# Substitutions in an antibody Fv against Arabidopsis At5g54830

The target was the cytochrome b561, DM13 and DOMON domain-containing protein At5g54830 from Arabidopsis thaliana, represented by what may be a single domain.

Target sequence: SSLIGHESEFKMLQHQLRGVFTVVDDCSFRVSRFDMLSGSEVHWWGAMSSDFDNMTNDGFVISDQKLNQTFKNSSFIVRLLGNVTWDKLGVVSVWDLPTASDFGHVLLS

Its site combined loop residues Q14–Q16 and L37–E41, helical residues F52, T56 and N57, and the strand-and-loop segment D96–S101.

Starting Fv: VH: QVQLQQSGPRLVRPSQTLSLTCAISGDSVSSNSAAWSWIRQSPSRGLEWLGYTYYRSKWYNDYAVSVKSRITVNPDTSRNQFTLQLNSVTPEDTALYYCARGRYYWAFDYWGQGTLVTVSS VL: QSALTQPASVSGSPGQSITISCTGTSSDVGSYNYVSWYQQHPDKAPKVLLYYVSNRPSGVSSRFSGSKSGNTASLTISGLQAEDQADYHCSSYTSSSTLVFGGGTKLTVL

Modelled complex:
């Protein structure tokens, strides 16, 4: 994908979310210096745009790694689910299911 | 306009199961942006969140630690409602019980009318 | 018994401003902006006045405003009116992924 090497900082919205997002290859990304206060049912979430209705109605889980803990200055690799490709994503969000809420996101172009 | 209408018995004997129903109009129990909670109110403890159910591609539940071993909250999509079951009640479960719709930011924007449940012999 | 501390009562005269405090800990009010305020008239269900510290739902008067500093959230009611006489409850999300409420404040309008 042409997105390999893309790097940006998460837009902080809630839960003190911070970090650097880097596309590593066709099926994974890295987060670095990742901070987040714990939430309830928190997932890596993808959608075509950051518009609230698009995120809520048409967004989807992009990795089975759960985010139900507090993170402080963490770095790790996140692997995309097998049916998820970069061309289907305009945004990657840290998303809380019960509240239908965006803790923060990166835009992919 | 969303409305929540509660029903259920007002008197329950100790050790039995308290069961309440919350019927929803103006929204769906399977809404992808709502979570459906039970909250109770008593003079000694004030307002106390008990638990919720919500639908996000599948059904989820979570419950307050204080009641987790005794509580079940179940949706009923065919009737567009959700229920509270609280097992093994004691007089300390005497309270005014509310159902409520939760939205983002843990705000409860619609509440049922309340059901005062007395647990006594 | 309540996890969040509110004054038991406050009073004010019509036209005045009053503030109700809600004090928690660094594990709730101090860490999260999921603070809400509810107004409850006698024999009625609570009604949300503010959420996310200071956001007003549609239909809630701009006389109600909210703020937070450290572990304390505040509800301010300006231009006090007779219908503001009610109980007021605060709530906050906690680091244990639960929600807690304050003990409530009875507002009397003189």

HC and LC mark the binder's heavy and light chains, each numbered sequentially rather than by an antibody scheme. Every structure, gain, loss and neutral result here was computed, not measured.

## HC S33T/R103T/Y104R and LC S97Q

These four substitutions reduced predicted binding relative to the starting design, which remained the parent sequence. HC R104 traded the tyrosine's contact with target F52 for hydrogen bonds to the T99 and A100 backbone, while HC T33 reached F52. LC Q97 bonded to target E41 instead of G39. The Fv shifted, and HC Y52 and Y54 lost contact with target P98 and L97, respectively, which may have outweighed the gains.

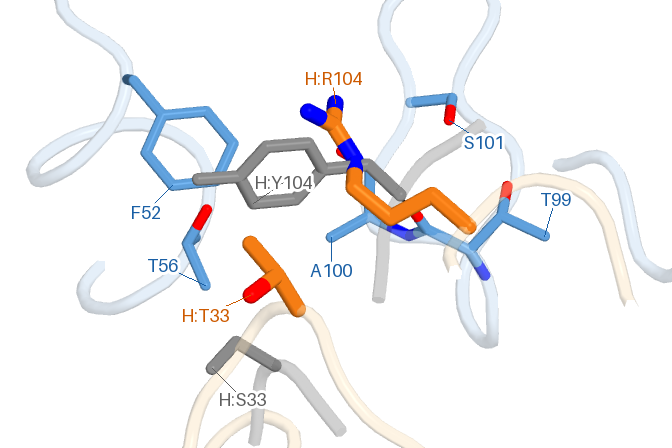
HC Y104R and S33T near target F52, T99 and A100, with old side chains gray, new ones orange and target residues blue. Dashes in these pictures mark polar contacts in a single prediction; the text goes by what most predictions agree on, which may be fewer bonds.

## HC S37N/Y104R and LC S95D

With this trio, predicted binding was unchanged. HC R104 kept the tyrosine's contact with target F52 and added T99, while HC position 37 stayed off the target. LC D95 preserved a hydrogen bond to target S38 through its backbone, which needs no particular side chain. None of the three was kept.

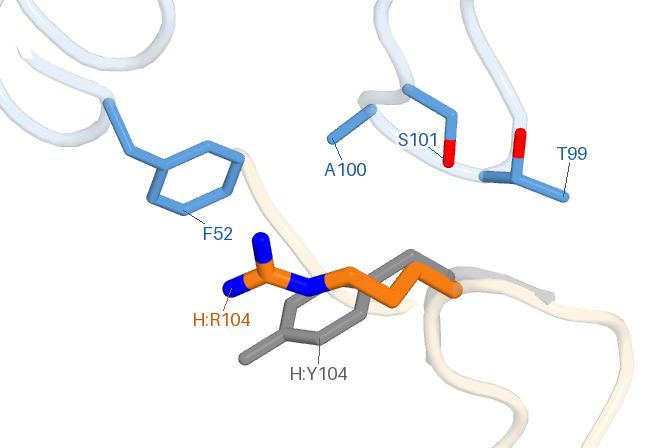
HC Y104R beside target F52, T99, A100 and S101.

## LC S31Q

LC S31Q had a neutral predicted effect and was not retained. Serine had only grazed target Q16 and L37, whereas the longer glutamine hydrogen-bonded to S38. However, the pose moved and the HC CDR2 tyrosines lost contacts with target E41, L97 and P98, possibly cancelling the benefit.

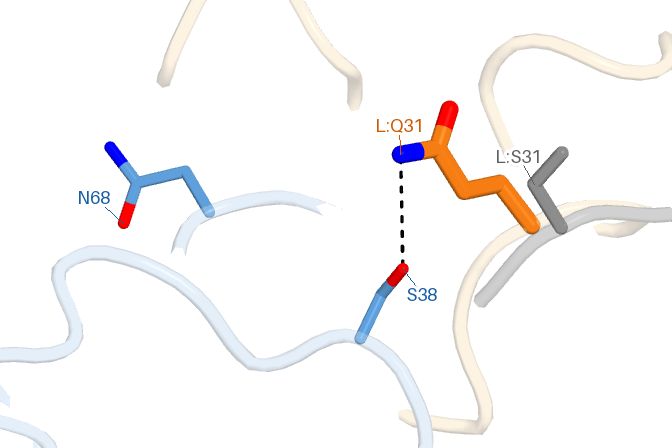
LC S31Q near target S38 and N68, with the old binder laid onto the new pose.

## HC Y104H and LC S97N

This pair was expected to reduce affinity sharply and was dropped. In the parent sequence, HC Y104 lay against target F52 and LC S97 bonded to the target G39 backbone. The variant could not be placed reliably, so its contacts offered no explanation and neither substitution could be blamed alone.

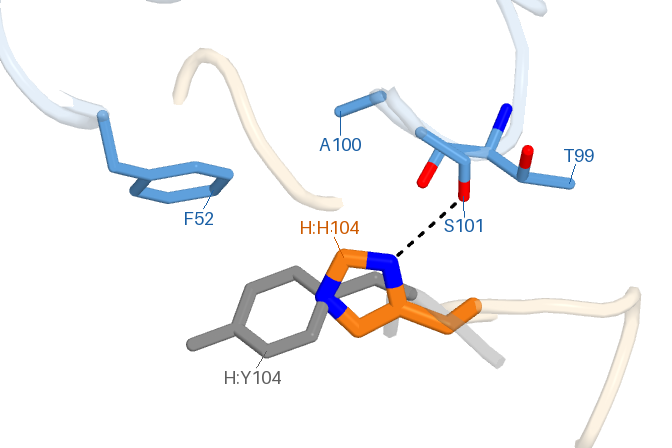
HC Y104H with target F52, T99, A100 and S101.

## HC S31R/R103T/Y104R and LC S31N

Predicted binding improved with these four substitutions, and all entered the parent sequence. Like the tyrosine, HC R104 rested against target F52, but it also contacted T99, hydrogen-bonded to the A100 backbone and bonded through its own backbone to S101. Arginine suits such a mixed surface, having an aliphatic stem and a hydrogen-donating tip. HC W106 also gained contacts with target S40 and P98.

The other three new residues had little or no target contact. Still, HC Y104R had already appeared in a negative and a neutral variant, so any benefit apparently depended on context.

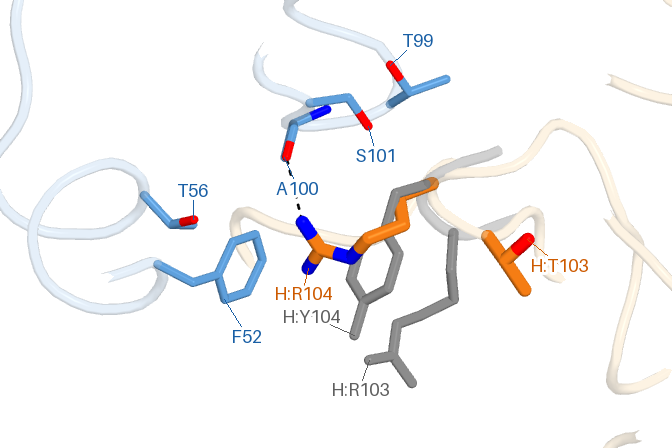
HC Y104R and R103T near target F52, T99, A100 and S101.

## HC S33T/Y105H and LC R56Q

The predicted effect of this set was slightly positive, and it was carried forward. HC T33, one methyl larger than serine, added a glancing contact with target F52. HC H105 lost the tyrosine's faint contact with target Q14, and LC position 56 remained outside the interface. Such small changes did not clearly explain the gain.

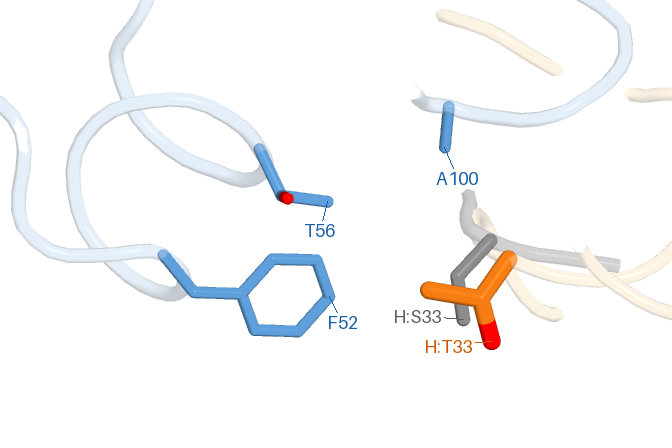
HC S33T beside target F52, T56 and A100.

## HC A35V

HC A35V left predicted binding unchanged, so the parent sequence stood. Valine sat against target P98, which alanine had scarcely reached, but HC Y52 lost its own contact with that proline. One nonpolar contact may simply have replaced another.

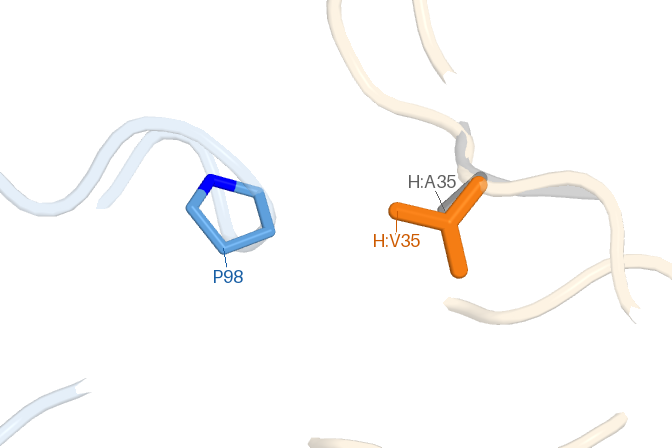
HC A35V next to target P98.

## HC T33S/A35V/S37N

This combination made no appreciable difference to predicted binding and was set aside. HC V35 again met target P98 as HC Y52 lost it. HC S33 gave up the faint contact with target F52, and HC N37 made no lasting contact.

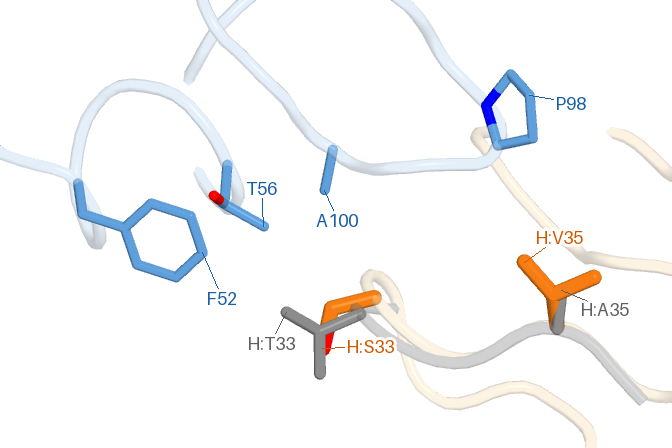
HC T33S and A35V with target F52, T56, P98 and A100.

## HC T33S/A35I/S37N

The isoleucine version of that set was also predicted to be neutral and was not kept. HC I35 reached target P98 and HC Y52 again let go, while HC S33 and N37 stayed clear of the target. The larger branched side chain offered no evident advantage over valine.

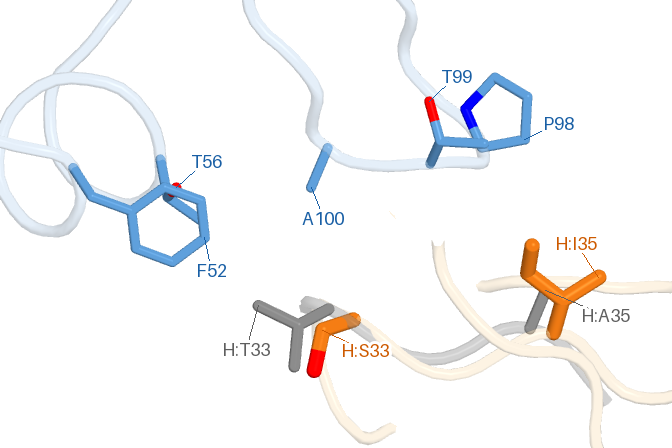
HC A35I and T33S near target F52, P98, T99 and A100.

## HC A35V/S37N and LC S97Q

Together, these substitutions were expected to enhance affinity, and the variant became the parent sequence. HC V35 took over the target P98 contact from HC Y52, as it had when valine alone was neutral. Neither HC N37 nor LC Q97 held a persistent target contact, so direct contacts did not explain the improvement. An indirect effect on loop shape or chain pairing was possible.

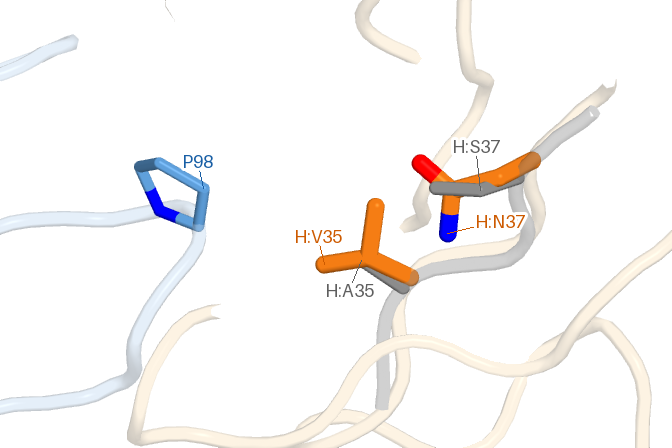
HC A35V and S37N with target P98.

## HC Y54R/R56W and LC N31S

The predicted effect of these three substitutions was strongly negative, and they were discarded. In the parent sequence, HC Y54 covered target L97 and P98, HC R56 hydrogen-bonded to their backbone, and LC N31 was peripheral. No dependable structure emerged for the variant. Losing the tyrosine ring and replacing a flexible donor with rigid tryptophan plausibly spoiled that fit, although neither change was tested alone.

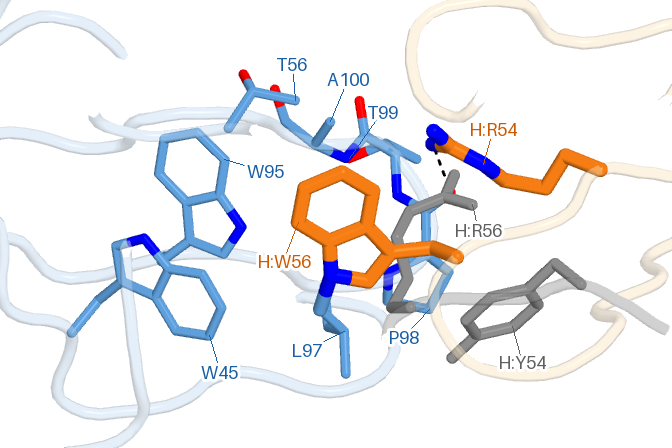
HC R56W and Y54R near target W95, L97, P98 and T99.

## HC R104Q

Predicted binding was unchanged by HC R104Q, and arginine stayed in the parent sequence. Glutamine kept the hydrogen bonds to the target T99 and A100 backbone and still lay against T99, but both it and HC T33 lost contact with target F52. This suggested that donating hydrogen bonds mattered more here than positive charge or covering F52.

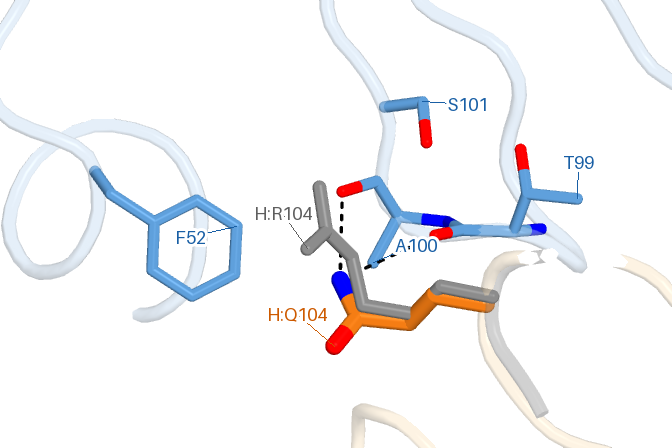
HC R104Q beside target F52, T99, A100 and S101.

## HC T33S and LC N31S/Q97S

Restoring these three serines reduced predicted binding, and none was kept. HC S33 lost the threonine's contact with target F52, HC R104 no longer lay against target T99, and LC position 31 remained marginal. LC S97 regained its hydrogen bond to the target G39 backbone, which evidently did not compensate.

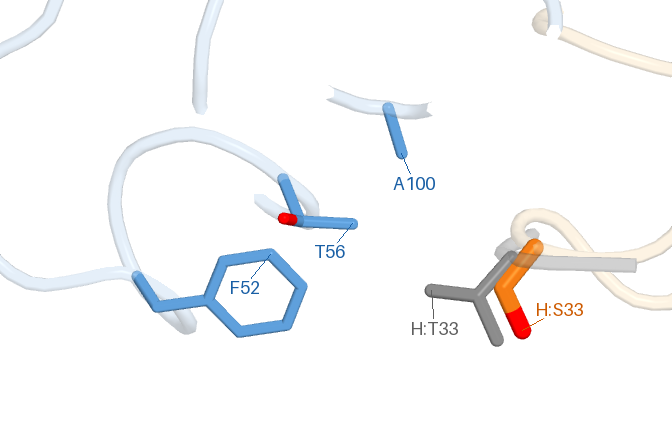
HC T33S with target F52, T56 and A100.

## HC T33S and LC Q97N

This pair was expected to reduce affinity, leaving the parent sequence in place. LC N97 gained a hydrogen bond to target S40, but HC S33 lost target F52, HC N32 lost N57 and HC Y54 lost L97. HC T33S had been tolerated in earlier combinations, so removing LC Q97 may have contributed, though the two effects were not separated.

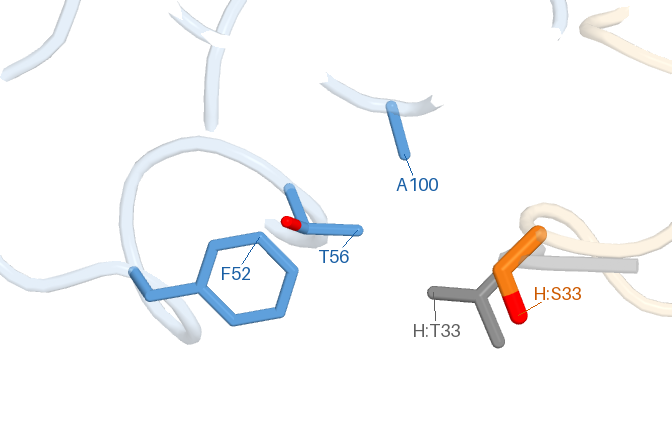
HC T33S near target F52, T56 and A100.

## The resulting design

The best design was the HC A35V/S37N and LC S97Q variant, with predicted binding greatly improved over the start. In total it carried HC S31R/S33T/A35V/S37N/R103T/Y104R/Y105H and LC S31N/R56Q/S97Q.

Final Fv: VH: QVQLQQSGPRLVRPSQTLSLTCAISGDSVSRNTAVWNWIRQSPSRGLEWLGYTYYRSKWYNDYAVSVKSRITVNPDTSRNQFTLQLNSVTPEDTALYYCARGTRHWAFDYWGQGTLVTVSS VL: QSALTQPASVSGSPGQSITISCTGTSSDVGNYNYVSWYQQHPDKAPKVLLYYVSNQPSGVSSRFSGSKSGNTASLTISGLQAEDQADYHCSSYTSSQTLVFGGGTKLTVL

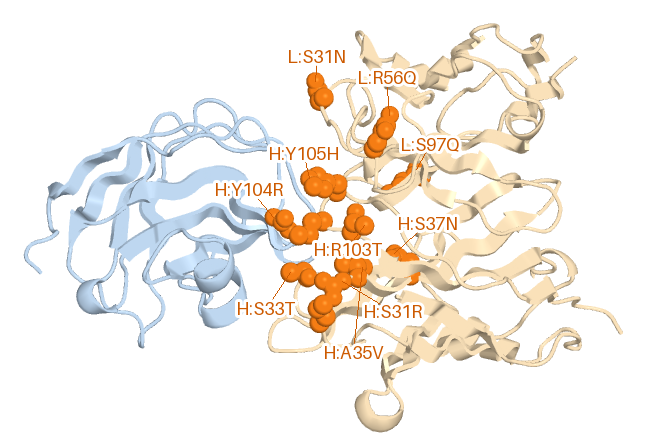
The final complex, with the target pale blue, the binder pale orange and side chains that differ from the start as orange spheres.

## What the predictions favored

The predictions favored aromatic side chains and hydrogen-bond donors around target L97–A100. HC Y54, Y60 and W106 supplied the rings, while HC R56 and a long donor at HC 104, arginine or glutamine, engaged the backbone. Beside this patch, LC Y32, Y34 and Y93 combined ring contacts with hydrogen bonds to target Q14, H15 and S38–S40. Smaller polar residues added bonds from HC N32 to target N57 and from LC S95 to target S38.

Threonine at HC 33, valine at HC 35 and glutamine at LC 97 were favored only within combinations. The clearest changes to avoid were the sets containing HC Y54R/R56W or HC Y104H, followed by shortening HC T33 and LC Q97 together. New hydrogen bonds brought no predicted gain when HC Y54 lost its contact with target L97 at the same time.